# Interface replacements in a nanobody against mannose-6-phosphate isomerase

Target, mannose-6-phosphate isomerase from *Enterococcus faecium*: MKARADLRRKPRHVKYFPGCSRELLCRCKYFETERICVNKGFSFSVLESSFQVLMCTEGIGGIETPTLTKVLRFNKGDTIFIPAGMGRCHIIGDATLLKIRC

Starting nanobody (VHH): QVQLQESGGGLVQAGGSLRLSCAASGSDFDSMVFGWYRQAPGKQRELVAHSRILPSNTYADSVKGRFTISRDNAKNTVYLQMNSLKPEDTAVYYCNAESFSRKAPDYDYWGQGTQVTVSS

Co-folded model of the target and the binder:
Amino acid sequence: MKARADLRRKPRHVKYFPGCSRELLCRCKYFETERICVNKGFSFSVLESSFQVLMCTEGIGGIETPTLTKVLRFNKGDTIFIPAGMGRCHIIGDATLLKIRC
Amino acid sequence: QVQLQESGGGLVQAGGSLRLSCAASGSDFDSMVFGWYRQAPGKQRELVAHSRILPSNTYADSVKGRFTISRDNAKNTVYLQMNSLKPEDTAVYYCNAESFSRKAPDYDYWGQGTQVTVSS
């Protein structure tokens, strides 16, 4: 079947890692938005330079942070604010997230 | 469908050791986070140890340095190694699992418990 070649927006640039995939959606002067599809786990750091926001758009997961004694559960529709300087965080689950930082 | 079965409890003298096991069946073990809780008669259930994916597990202050949580993914089993046991460790010990898989019908599971009794 012949598809129209016109037309797509730029090709998606998905990077694959053990337990997740990552795709930069937008980077501008003020913020960066990344889509992360987690199917096992994903670790990241929240440094003093910026807080980060996670928005769960699909699925279920949990987040570990240095200050929590238990995994914080989240599901579709939840938004998690992570203050600057939190340090290393880990996501477990089966979820699609938007990760936003400034 | 997730079932947790504890074993390894029993009577032990103070200063002794026990290893509790929690066999998990009917689940995606890799998508689960496990903990051990205990409940002494007339007291509330309390956290003993929590398995974490970050470098360090979490322990109640009363058991730090004496208890170690671990897991064997090949056997779908979680362990609690209890050393230097004290009479105040006497309780029913419960395995807990939280599922973070869309495939699981529930997200919170408990075993039936195993009795640990530490004599003076």

The site is formed mainly by target strands and the adjoining loops. Target G61, G62, V71 and I92 make a nonpolar patch, with charged E64, R73 and D94 around it. The starting binder meets this patch with V33 of CDR1 and F100 of CDR3. Its CDR2 residues I53 and L54 form backbone hydrogen bonds to target E64, while its CDR3 residue R102 forms salt bridges with target E58 and D94.

All structures and binding outcomes described here come from a model, and none is measured. Numbering is sequential along each chain, not by an antibody scheme, and residues are the binder's unless marked as the target's. Each variant is made from and compared with the baseline, the best design up to that point.

## H50D

The CDR2 replacement H50D decreases predicted affinity. H50 only grazes target T69, yet with aspartate the model finds no reliable placement for the binder. So slight a contact does not explain the loss, and histidine stays.

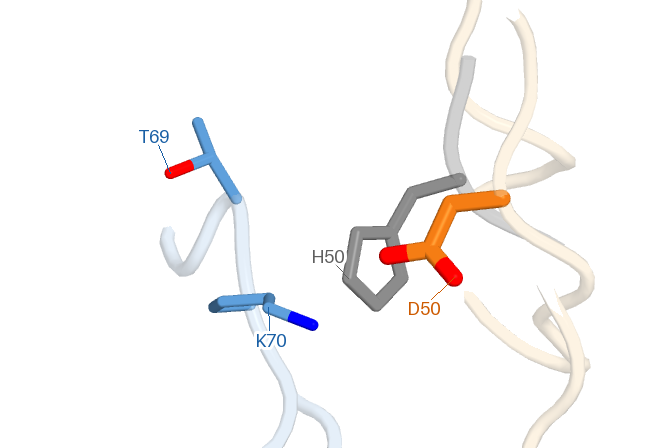
H50D beside target T69 and K70, with the old side chain in gray, the new one in orange and target residues in blue. Dashes in these pictures mark polar contacts in a single prediction; the description keeps to bonds found in a majority of the models.

## S51G/F100N

Predicted affinity decreases with S51G/F100N, and the pair is dropped. S51 in CDR2 hardly reaches target E64, whereas F100 lies against target G61, G62, V71, R73 and I92. The variant's pose is uncertain. A small polar amide is plausibly a poor substitute for a ring on this patch, but the glycine may also contribute.

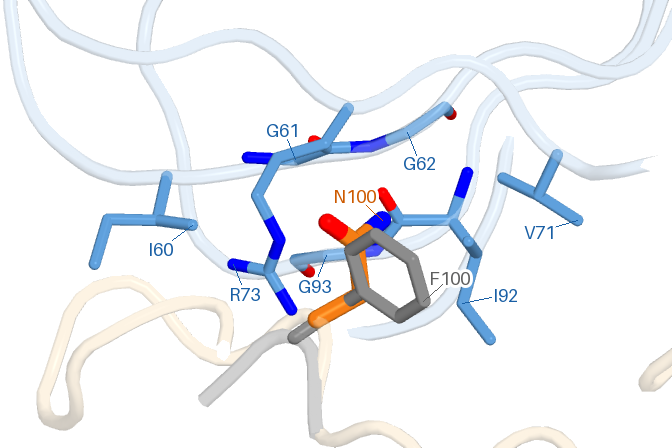
F100N laid onto the earlier design's pose, near target G61, G62, V71, R73 and I92.

## V33L/R52N

V33L/R52N leaves predicted affinity essentially unchanged. Leucine contacts target V71 and I92, as valine does. In CDR2, the hydrogen bonds from R52 to the backbone of target T65 and L68 give way to an asparagine that touches and hydrogen-bonds to target E64. I53 gains contact with target V71 and I91, and R102 adds a backbone hydrogen bond to target D94. The replacements may be neutral or may offset each other. The starting design remains the baseline.

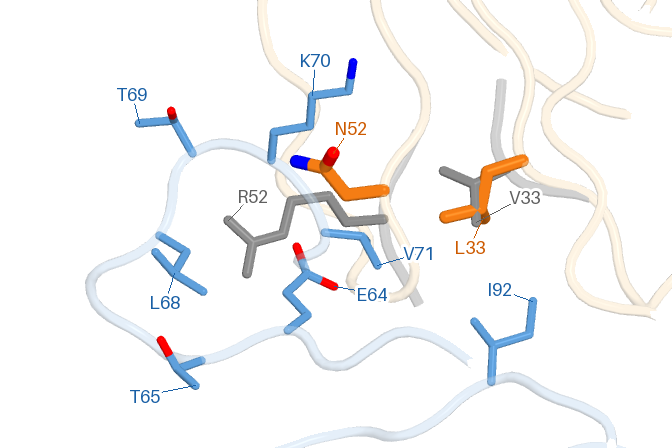
R52N and V33L with target E64, T65, L68, V71 and I92.

## R52V

With R52V, predicted affinity decreases. Valine's side chain cannot make arginine's hydrogen bonds to the backbone of target T65 and L68, and no dependable pose emerges. Since asparagine finds another partner in the preceding variant, the position appears to suit a side chain that can hydrogen-bond. R52 is retained.

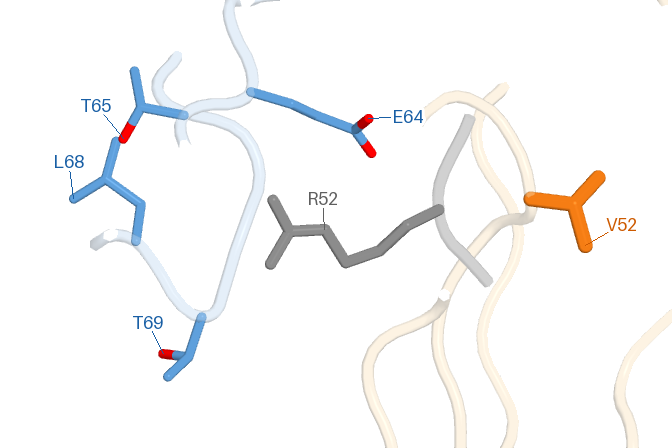
R52V near target E64, T65, L68 and T69.

## L54G

L54G increases predicted affinity and becomes the baseline. Glycine gives up leucine's packing against target R88, C89 and H90 but keeps the backbone hydrogen bond to target E64. Meanwhile R52 comes to rest against target E64, and I53 against target V71. Removing the side chain may let CDR2 settle into a fit worth more than the lost contacts.

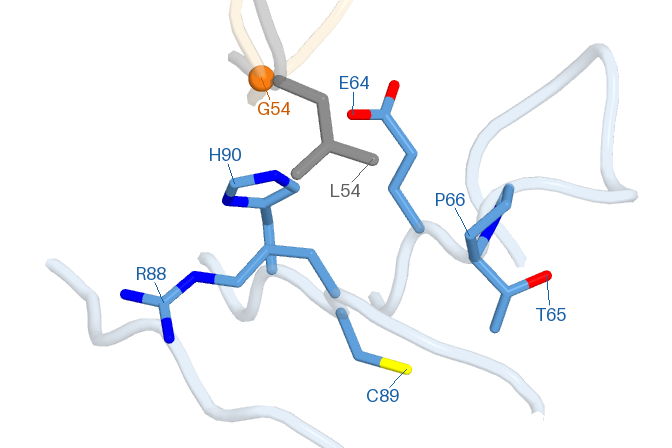
L54G alongside target E64, R88, C89 and H90.

## M32Y

In CDR1, M32Y decreases predicted affinity and is not kept. Methionine just brushes target I92, and tyrosine makes no lasting contact with the target. A main-chain hydrogen bond between F100 and target D94, present in the baseline, also disappears. This suggests that the bulky ring disturbs CDR3 indirectly.

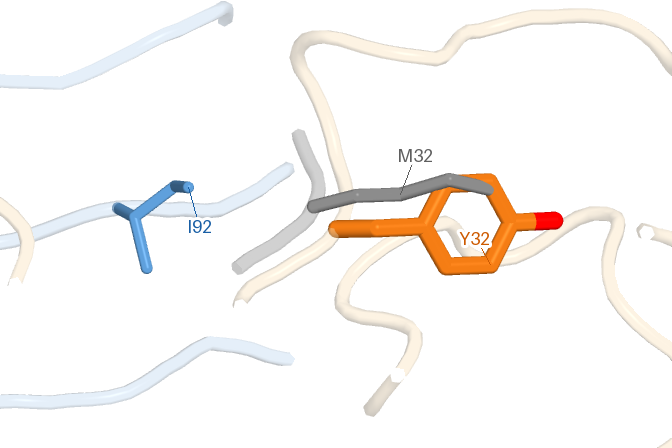
M32Y next to target I92.

## V33L

Predicted affinity increases when V33L is made alone, and leucine is carried forward with G54. In this baseline valine contacts target V71, whereas leucine reaches target I92. I53 gains packing against target I63 and I91, although R52 loses its hydrogen bond to the backbone of target T65. The larger aliphatic side chain probably fills the nonpolar interface better. The neutral result for V33L/R52N could reflect either N52 or the L54 still present in that variant.

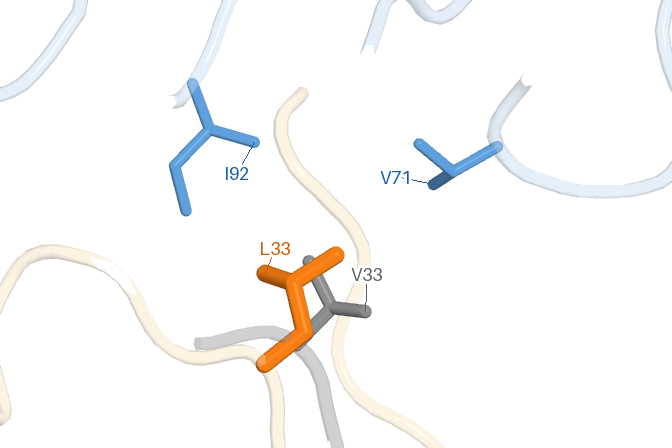
V33L with target V71 and I92.

## R102H

The R102H variant shows a decrease in predicted affinity. Arginine lies along target G59 and D94, holding the latter through a salt bridge and hydrogen bonds involving both backbones. Histidine is left with only hydrogen bonding to target D94. Being shorter and mostly uncharged, it is likely a weaker partner for the carboxylate, and R102 stays.

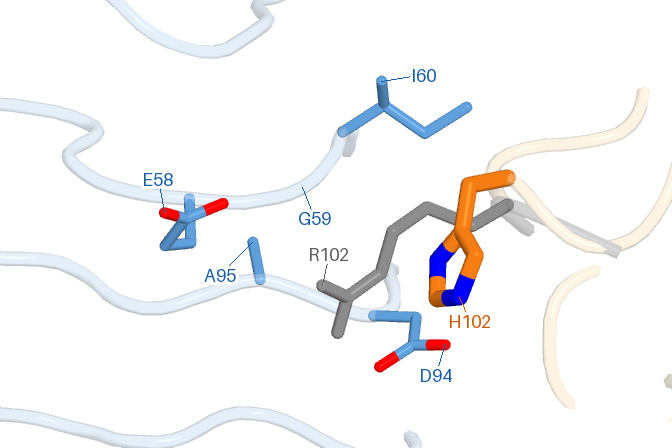
R102H near target E58, G59 and D94.

## L33A

L33A sharply decreases predicted affinity and is discarded. Alanine removes most of the side chain that meets target I92, and the binder can no longer be placed with confidence. Together with the gain from valine to leucine, this points to a need for nonpolar bulk at position 33.

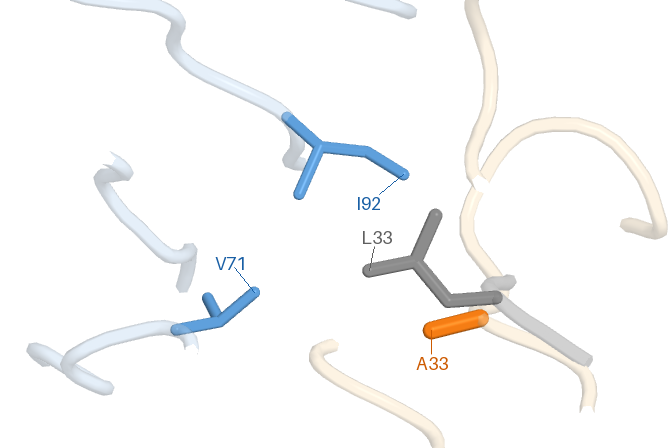
L33A superimposed on the earlier design's pose, beside target V71 and I92.

## F100L

A large decrease in predicted affinity follows F100L. The baseline phenylalanine spans target G61, G62, V71, R73 and I92, and its backbone bonds to that of target D94. The leucine variant has no well-defined pose. Hydrophobicity alone thus seems insufficient: glycines leave a strand's backbone exposed, and a flat ring may cover it better than a branched chain. F100 remains.

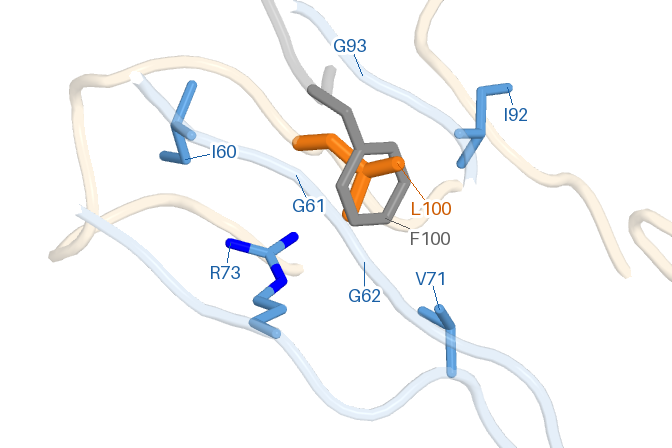
F100L with target G61, G62, V71, R73 and I92.

## Y107H

Y107H, in CDR3, increases predicted affinity and joins the baseline. Both rings lie against target R73. The smaller ring may fit there more easily, but the unchanged contacts do not account for the gain.

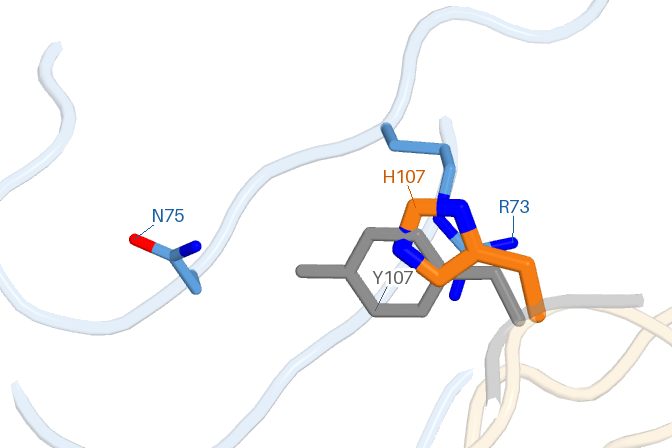
Y107H beside target R73 and N75.

## I53V/H107Y

Combining I53V with the reversion H107Y decreases predicted affinity, so neither is adopted. I53 contacts target I63, E64, V71, H90, I91 and I92. Valine keeps the backbone hydrogen bond to target E64 but loses target I63, V71 and I91, while L33 picks up target V71. Residue 107 stays against target R73. Reduced packing at 53 is a plausible cost, but the variant also undoes a favorable replacement, so valine's share is unknown.

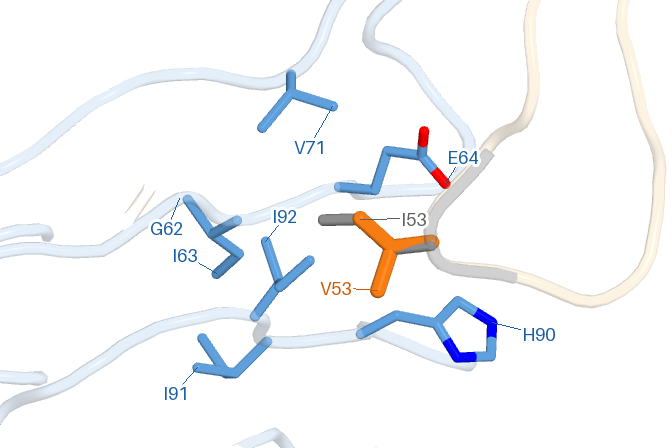
I53V among target I63, E64, V71, H90, I91 and I92.

## R52G/I53R

Predicted affinity decreases steeply with R52G/I53R. Glycine loses the salt bridge that R52 now makes with target E64 and scarcely meets that residue. R53 keeps its backbone hydrogen bond to target E64 and its contacts with target H90 and I92, and it extends to hydrogen-bond with the backbone of target G41. It no longer packs against target I63, V71 or I91, though L33 gains target V71. The lost charge pair, the lost nonpolar packing or both could be responsible. The baseline stands.

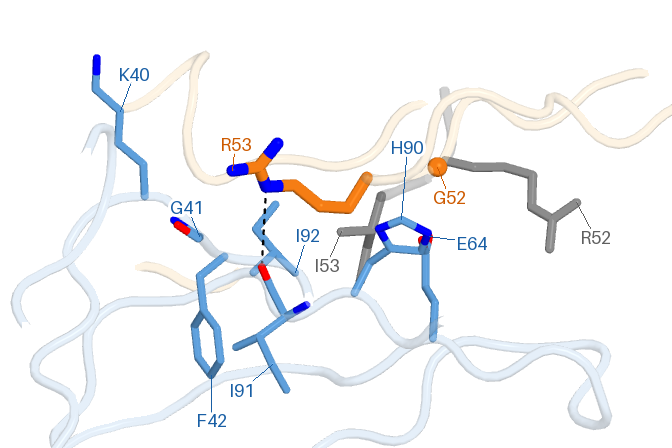
I53R and R52G with target G41, E64, H90, I91 and I92.

## D30F/F100M

D30F/F100M greatly decreases predicted affinity and is set aside. In CDR1, either residue at 30 touches target K40, but phenylalanine cannot complement the lysine's charge. M100 retains much of the ring's packing, yet loses target G62 and the main-chain hydrogen bond with target D94. New contacts from L33 to target V71 and from R52 to the backbone of target L68 do not compensate. The result fits a preference for a ring at 100, although the two replacements are not tested separately.

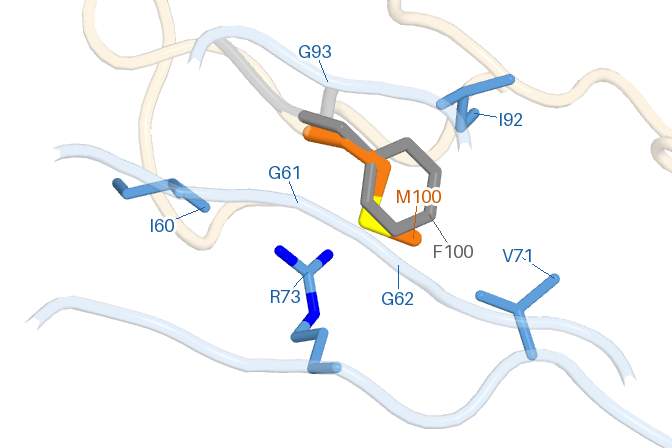
F100M near target G61, G62, V71, R73 and I92.

## S101G

With S101G in CDR3, predicted affinity decreases. Serine lightly touches target I60 and D94, and glycine skims only the former. R102 gains a hydrogen bond to the backbone of target D94, and the H107 backbone gains one to target R73, but E98 loses a salt bridge with target R73. Glycine may loosen the loop between F100 and R102, so serine is kept.

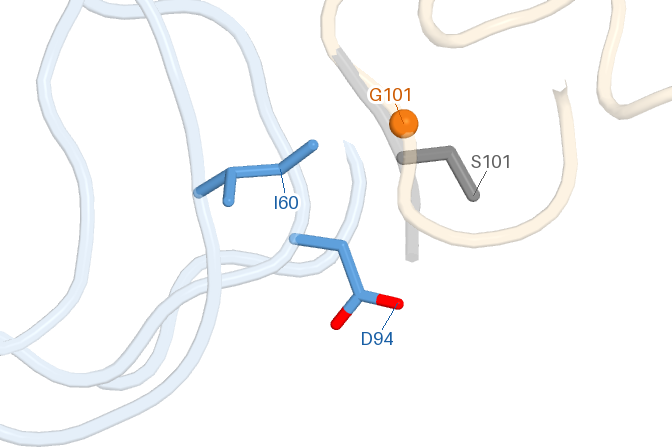
S101G next to target I60 and D94.

## F100K

F100K causes a large decrease in predicted affinity, leaving the baseline as it is. A flexible, charged side chain replaces the ring covering target G61, G62, V71 and I92, and the model yields no trustworthy pose. Lysine probably suits this nonpolar surface poorly and may also be repelled by target R73.

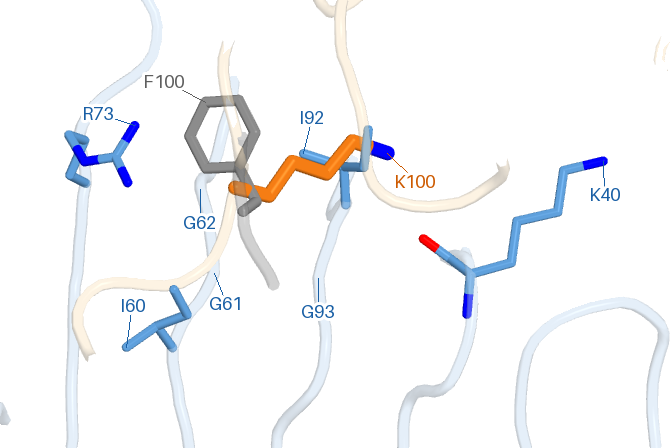
F100K overlaid on the earlier design's pose, with target G61, G62, R73 and I92.

## S31Q/S99V

Predicted affinity increases with S31Q/S99V, and both replacements are kept. In CDR1, S31 makes only marginal contact with target N39, K40, I92 and G93. The longer glutamine hydrogen-bonds to the backbone of target N39 and rests against target G93. In CDR3, V99 preserves serine's backbone hydrogen bond to target R73. The E98 salt bridge with target R73 is lost here too, so it appears dispensable. Glutamine's reach is a plausible source of the gain, but valine could also help by stiffening its loop, and neither is tested alone.

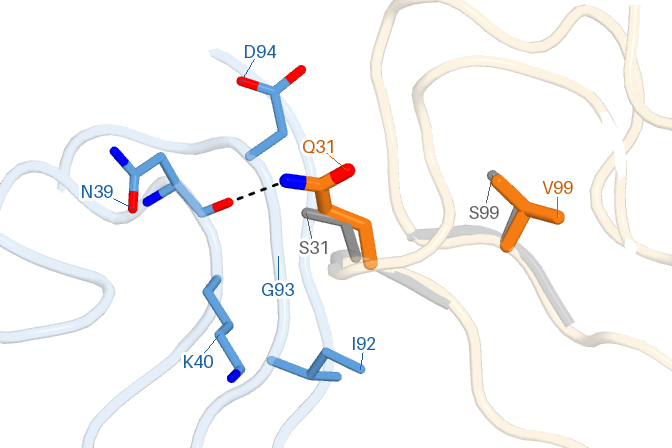
S31Q and S99V with target N39, K40, I92, G93 and D94.

## The design carrying S31Q/V33L/L54G/S99V/Y107H

The best design overall is: QVQLQESGGGLVQAGGSLRLSCAASGSDFDQMLFGWYRQAPGKQRELVAHSRIGPSNTYADSVKGRFTISRDNAKNTVYLQMNSLKPEDTAVYYCNAEVFSRKAPDHDYWGQGTQVTVSS

Its predicted affinity is far higher than that of the starting nanobody, and its interface is modelled with confidence.

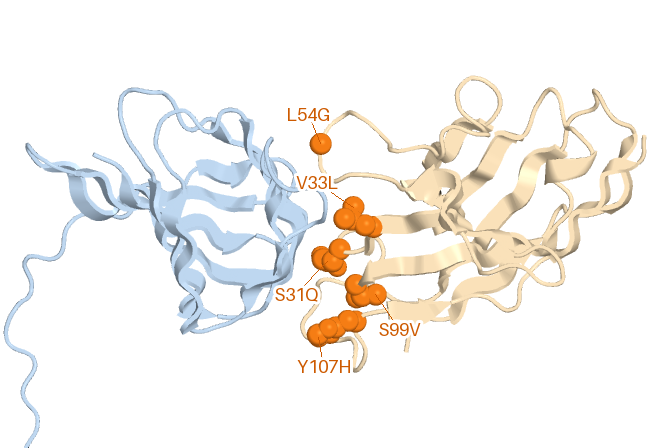
The whole final complex, with the target in pale blue, the binder in pale orange and side chains that differ from the start as orange spheres.

## What the predictions favor at this site

The predictions favor a nonpolar core of L33, I53 and F100 gathered over target V71 and I92. Position 100 does best with phenylalanine, whose flat ring also covers target G61 and G62. Leucine is preferred to valine or alanine at 33. Isoleucine gives the broadest packing at 53, although its alternatives appear only in paired replacements.

Around this core, the favored side chains are polar and long enough to reach a partner: R52 for target E64, R102 for target D94 and, in combination with V99, Q31 for the backbone of target N39. Histidine is preferred to tyrosine at 107, against target R73. Positions 54 and 99 bond through their backbones to target E64 and R73, respectively, and glycine serves better than leucine at 54.

The predictions argue against polar, charged or aliphatic substitutes for F100, truncation of L33, valine at 52 and histidine at 102. They also disfavor H50D, M32Y and S101G, which suggests that a residue with little target contact can still matter to how the binder presents its loops.